Interviewer: Which surface does this nanobody cover on its target, a DUF1203 domain-containing protein from Gammaproteobacteria?

The target sequence: MQAYDAVDQIPESMRICLLSLRAFTDDGMMLNADVVDGIAIEPVVTRMFADSEISYIHVHNAKQGCYSGRIDRA

The starting nanobody: QVQLVETGGGLVQAGGSLRLSCATSGFISSDDTLGWYRQAPGKERELVASIISGRYIMYADSVKGRFTISRDNAKNTISLEMNSLKPDDTAVYYCNIRSRTDGYVQNWGQGTQVTVSS

Predicted starting complex, target first:
Amino acid sequence: MQAYDAVDQIPESMRICLLSLRAFTDDGMMLNADVVDGIAIEPVVTRMFADSEISYIHVHNAKQGCYSGRIDRA
Amino acid sequence: QVQLVETGGGLVQAGGSLRLSCATSGFISSDDTLGWYRQAPGKERELVASIISGRYIMYADSVKGRFTISRDNAKNTISLEMNSLKPDDTAVYYCNIRSRTDGYVQNWGQGTQVTVSS
């Protein structure tokens, strides 16, 4: 294991951020929302998209500035 | 352990294009999460684009419509096509792979510098 598998030894720029996820229908209705540890995003995203009415997810960094993004079904 | 090598960086004029490639030493599973991150001087590393679990695609708002992430399973490569480049895109770009089978442990490359001049 590299030194990077210990949280206190990981440089701050490489630490996983808390992410705000908001899940929307095609017409922009928010149906679900969660805050997730960035290393656990895959199970949460999968669970949200299991609802077939969810079209996309908006992502914001909960603590570290104005980062934002969008997740779509591929 | 998968080893990652980024290539394709360089100096480019604003409005130009670059294509970054990430060669991997091992097999990329169809449900791996693949991503491109960047870090500008004095800023934190940010996610730029990702193929999440082989089924979902994420772009940062700042690059949507300009950048495209893709994978080529036959060549074991991950690519980032960057168009309409802006000086604000200047950063070191890193590719990253996360796999469910090892608990989403992150594997990073050394990075490739992209410098966009006005």

Designer: It covers the helix bearing target E42 to F49 and the stretch from Y67 to A74. Binder CDR2 pairs backbones with that stretch, while CDR1 and CDR3 meet target E42. Structures and binding outcomes here all come from computation, not measurement. Numbering is sequential along each chain, and each variant is compared with the template, the best design so far.

Interviewer: Does Y56P weaken or strengthen binding?

Designer: It weakens predicted binding greatly, leaving no reliable placement. Binder Y56, in CDR2, rests against target V45, T46 and F49. Proline removes that broad ring and may distort the paired backbone.

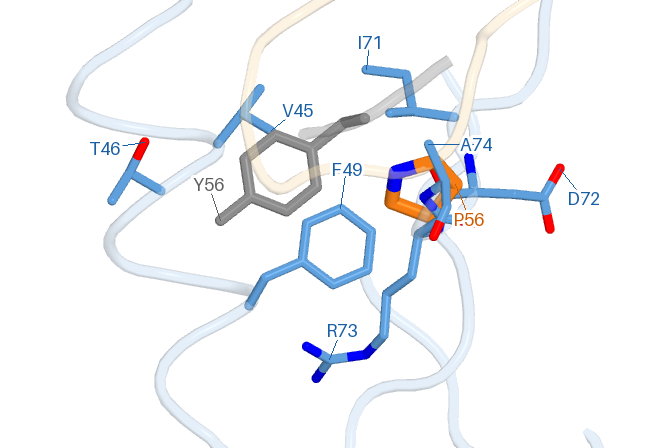
Y56P overlaid on the template pose near target V45, T46 and F49, with the old side chain gray, the new orange and target residues blue. Only one of the repeated predictions is pictured each time, with dashes for its possible hydrogen bonds; some don't hold up in repeat predictions, and the text doesn't count them.

Interviewer: After I57V+M58I+R98Y+Q106L, does binding go down?

Designer: Yes, predicted binding falls steeply, and the complex is uncertain. Binder M58 had nestled against target V59, Y67 and I71, and CDR3's R98 had a salt bridge to target E42. Branched isoleucine may fit poorly and tyrosine lacks the charge, but four replacements obscure the cause.

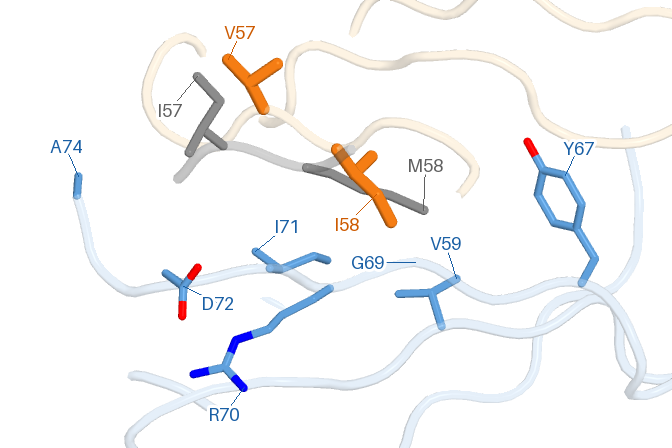
M58I and I57V beside target V59, Y67, I71 and D72.

Interviewer: Suppose Y56L+Y104N were introduced. What would happen?

Designer: Binding would probably weaken greatly, as no dependable pose emerges. Two binder rings leave the target helix: Y56, and CDR3's Y104, which lay against E42 and P43. Either loss could matter.

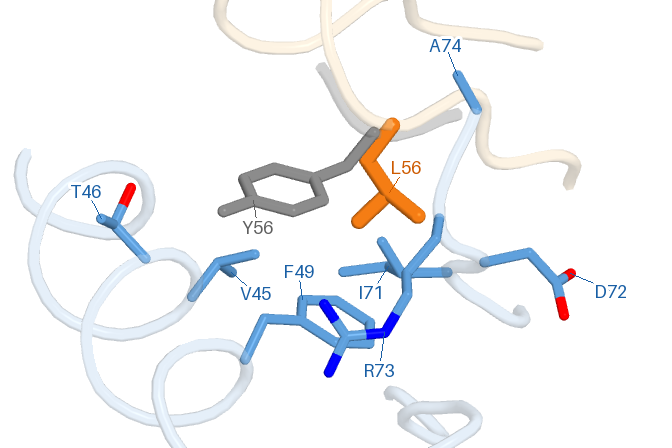
Y56L overlaid on the template pose near target V45, T46 and F49.

Interviewer: Does I57V+Q106E show enhanced affinity over the template?

Designer: Yes, predicted affinity is enhanced, making this the template. Binder V57 keeps the backbone hydrogen bond to target D72, its side chain now touching D72 instead of A74. Position 106, in CDR3, has no lasting contact before or after. Binder Y56 gains target R73, and A60 replaces L47 against target Y67. Neither replacement can be credited alone.

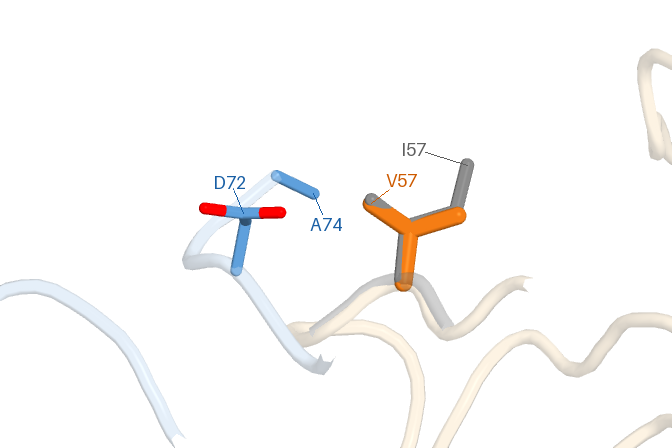
I57V beside target D72 and A74.

Interviewer: What's the effect of I52R+S53T+Y59H+R98Y?

Designer: Negative, strongly so in the prediction, with no convincing arrangement. In CDR2, I52 had touched target E42 and I71, S53 grazed E42, and Y59 bonded to R70's backbone. Arginine may crowd the space at 52, and R98's salt bridge goes too, but the causes are entangled.

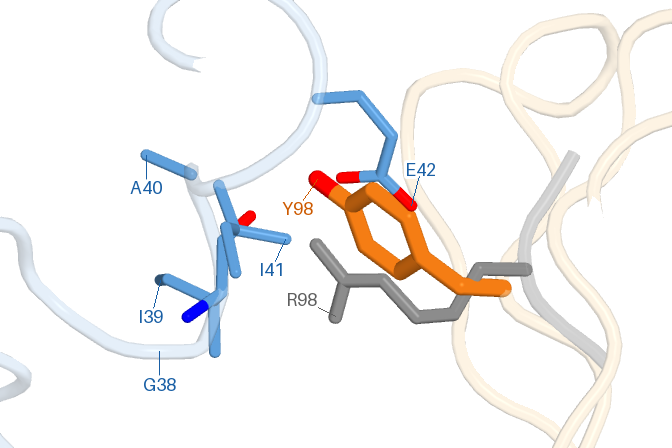
R98Y overlaid on the template pose near target I39 and E42.

Interviewer: What's the binding outcome of R98F?

Designer: A predicted improvement, and it becomes the template. Binder R98 had bridged to target E42 and hydrogen-bonded to I39's backbone. Phenylalanine instead lies against R15 and I39. The binder shifts, bringing framework Y37 to target S13 and M14, and R45 to E12. That wider footprint plausibly outweighs the lost salt bridge.

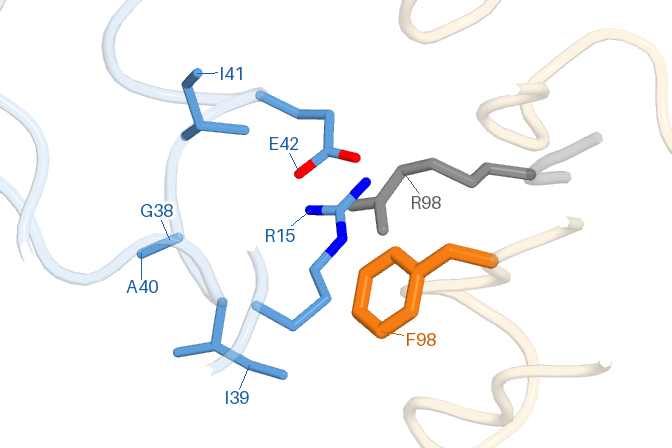
R98F beside target R15, I39 and E42.

Interviewer: Does Y56V+V57I+Y59W+Y104L weaken or strengthen binding?

Designer: It weakens modelled binding drastically, with no settled pose. Valine probably cannot span Y56's patch, which now includes target R73. But Y104's contact with target I39 is also at stake, and 57 and 59 are backbone-pairing positions.

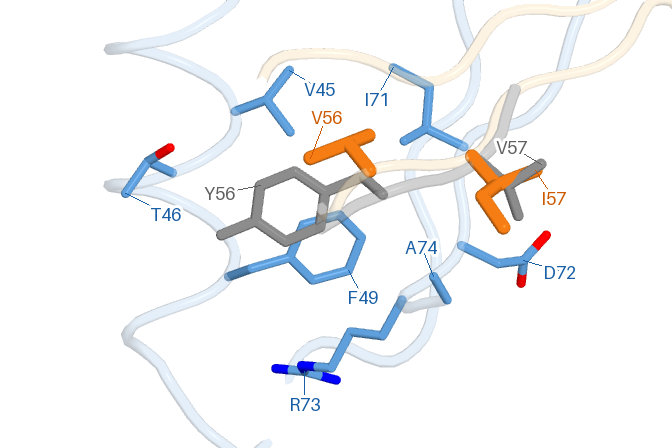
Y56V and V57I overlaid on the template pose near target F49, D72 and R73.

Interviewer: After Y56M, does binding go down?

Designer: Yes, sharply in the prediction, and the binder finds no clear seat. This isolates position 56. Methionine is hydrophobic but flexible, so the patch of target V45, T46, F49 and R73 seems to need a flat, rigid ring.

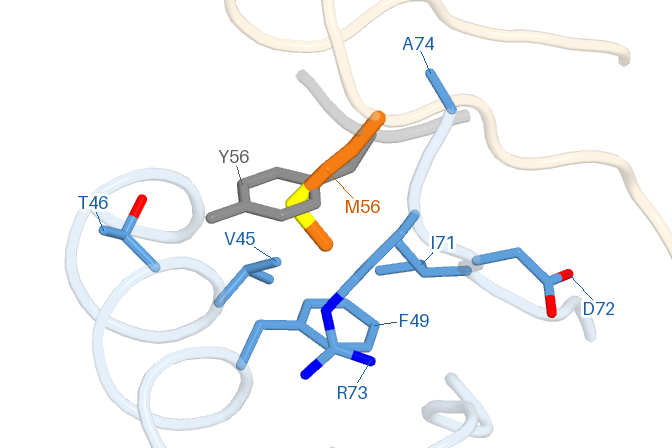
Y56M overlaid on the template pose near target V45, F49 and R73.

Interviewer: Suppose V57P+M58F were introduced?

Designer: Binding would probably be much weaker, and the docking is unresolved. Binder V57 had paired with target D72's backbone, and proline has no amide hydrogen to donate. Phenylalanine also adds bulk where M58 met target V59, Y67 and I71. Either could hurt.

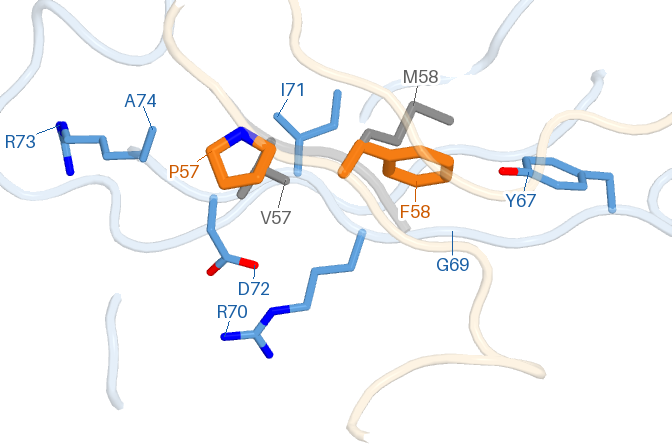
M58F and V57P overlaid on the template pose near target Y67, I71 and D72.

Interviewer: Does I52N+Y56T+G103F+E106Q enhance affinity?

Designer: No, predicted affinity is greatly diminished, without a trustworthy complex. Small polar side chains replace binder I52, against target I71, and the Y56 ring. In CDR3, G103 had barely reached target Q2, and E106 had a hydrogen bond to S13 in this template. Losing the ring could suffice, though it isn't isolated.

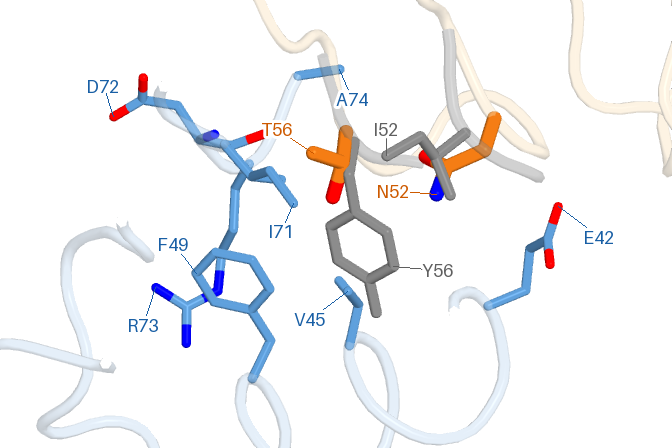
Y56T and I52N overlaid on the template pose near target E42, F49 and I71.

Interviewer: What does V57I+M58F do?

Designer: Negative, by a wide predicted margin. Binder I57 keeps the D72 backbone bond, and F58 retains methionine's target partners while adding G69. Yet the binder moves: Y37 leaves target S13 and M14, and CDR1's T33 loses its hydrogen bond to E42. The rigid ring may force that shift, and new contacts, including R100's salt bridge to target E42, apparently don't compensate.

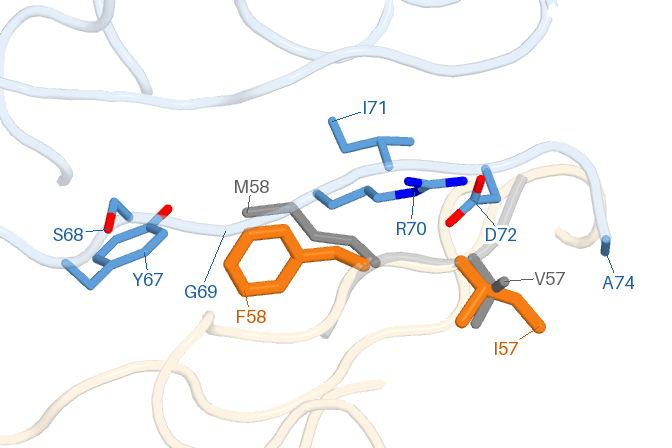
M58F and V57I beside target Y67, G69, I71 and D72.

Interviewer: What's the outcome of Y59E+E106S?

Designer: A predicted reduction. Binder E59 keeps the backbone bond to target R70, but gains no salt bridge with it. S106 drops the hydrogen bond to target S13. The pose shifts, again costing those Y37 and T33 contacts. E106 may help anchor that side, though the pair isn't separated.

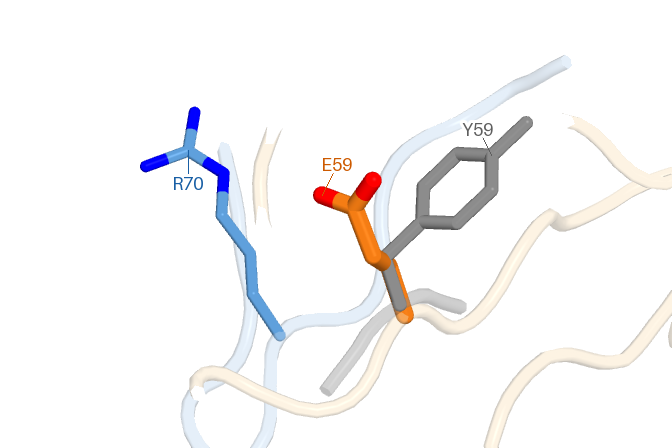
Y59E beside target R70.

Interviewer: Does V57I alone weaken or strengthen binding?

Designer: Neither; predicted binding is steady, and the template keeps valine. The backbone bond to target D72 persists while the side chain trades D72 for A74. This points to M58F as the trouble in V57I+M58F.

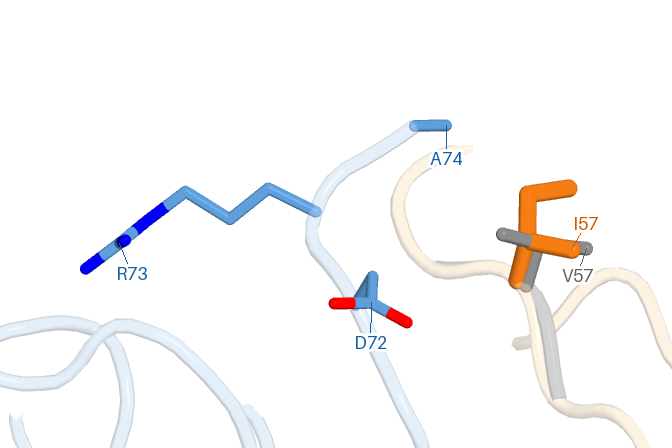
V57I beside target D72, R73 and A74.

Interviewer: After T33V+Y56L, does binding go down?

Designer: Yes, the prediction drops heavily and gives no firm placement. Valine lacks the hydroxyl that binder T33 offered target E42, and leucine again removes the ring beside target F49. Their shares are unknown.

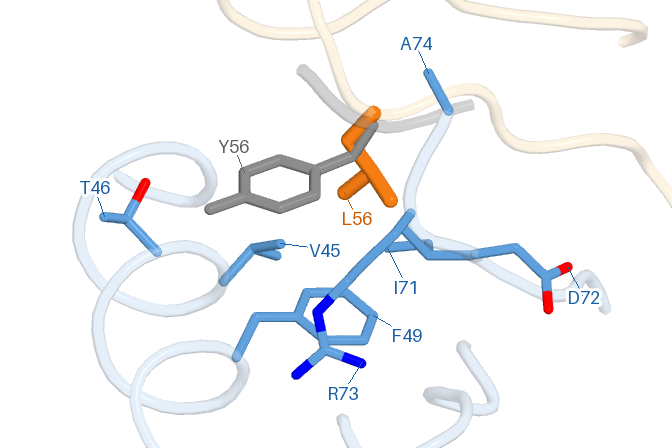
Y56L overlaid on the template pose near target V45, F49 and R73.

Interviewer: Suppose Y56F+V57I+F98R+R100F were introduced?

Designer: Binding would probably weaken. Binder F56 keeps all of tyrosine's target partners, supporting the need for a ring. R98 recovers its salt bridge to target E42, while F100 touches E42 but loses arginine's contacts with I39 and P43. Framework Y37 and R45 let go of the target's E12 to M14 loop. That reverses the gains from R98F, making position 98 a plausible cause.

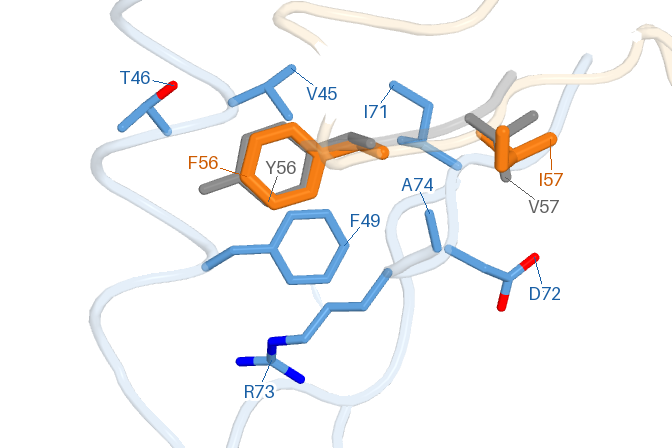
Y56F and V57I beside target V45, F49, D72 and R73.

Interviewer: Does Y104F enhance affinity?

Designer: No, predicted affinity is much diminished. Binder Y104 had leaned on target I39, whereas phenylalanine makes no lasting contact. The Y37 contacts and T33's hydrogen bond disappear as well. The contacts don't explain why one hydroxyl matters so much.

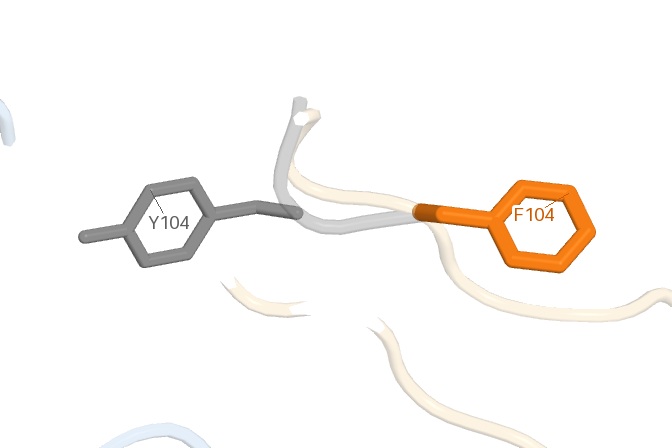
Y104F with the old binder overlaid on the new pose, and no target residue near enough to draw.

Interviewer: And S53Q+V57I+R100Y+Y104F?

Designer: Positive in the prediction, so it becomes the template. Binder Q53 lies against target E42, which serine only grazed, while I52 releases E42. Y100 gives up arginine's hydrogen bond to target I39 and covers A40, E42 and P43. I57 returns to A74, and F104 now holds I39 despite faring badly alone. Better coverage of the helix's beginning may explain the gain, but no single replacement earns the credit.

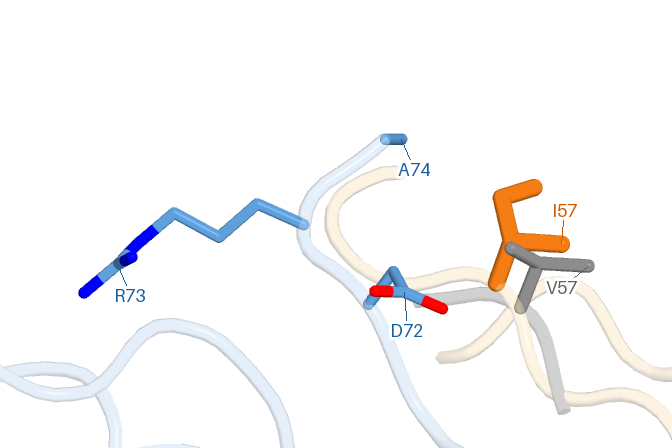
V57I beside target D72, R73 and A74.

Interviewer: What's the outcome of T33D+Y56M+F98T+F104T?

Designer: A large predicted reduction, with no credible pose. Aspartate puts a negative charge beside target E42, where T33 hydrogen-bonded. The binder also loses its ring at 56 and both phenylalanines on target I39. Any of these could contribute.

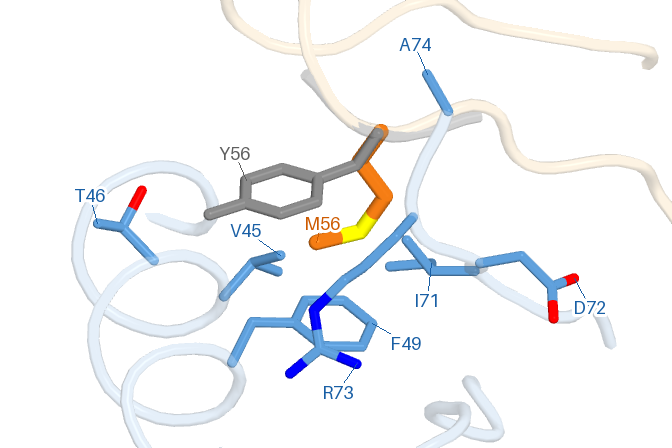
Y56M overlaid on the template pose near target V45, F49 and R73.

Interviewer: Which design comes out best?

Designer: The current template, with S53Q+R98F+R100Y+Y104F+Q106E relative to the start and position 57 back at isoleucine. Its modelled interface is confident and its predicted binding far better than the start's.

Its sequence: QVQLVETGGGLVQAGGSLRLSCATSGFISSDDTLGWYRQAPGKERELVASIIQGRYIMYADSVKGRFTISRDNAKNTISLEMNSLKPDDTAVYYCNIFSYTDGFVENWGQGTQVTVSS

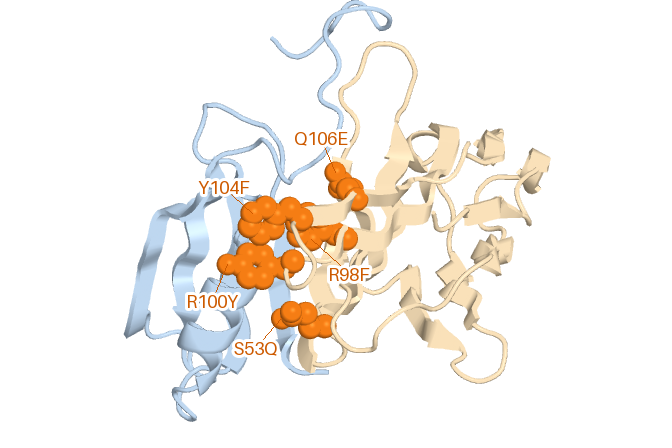
The whole final complex, with the target pale blue, the binder pale orange and side chains that differ from the start as orange spheres.

Interviewer: So what does this target want from a binder?

Designer: The predictions favor backbone pairing of binder 55, 57, 59 and 61 with target A74, D72, R70 and S68. Position 56 wants an aromatic ring against target V45, T46 and F49, with tyrosine best supported. Flexible methionine suits 58, and either valine or isoleucine suits 57.

They also favor phenylalanine at 98 against target R15 and I39, with framework Y37 and R45 reaching the E12 to M14 loop. The best design surrounds target E42 with uncharged T33, Q53 and Y100 and sets E106 beside target S13, though those choices aren't tested singly.

The predictions argue against nonaromatic residues at 56, proline in the paired stretch and phenylalanine at 58. Removing the hydroxyl at 104 is risky, since it fares well only alongside other replacements.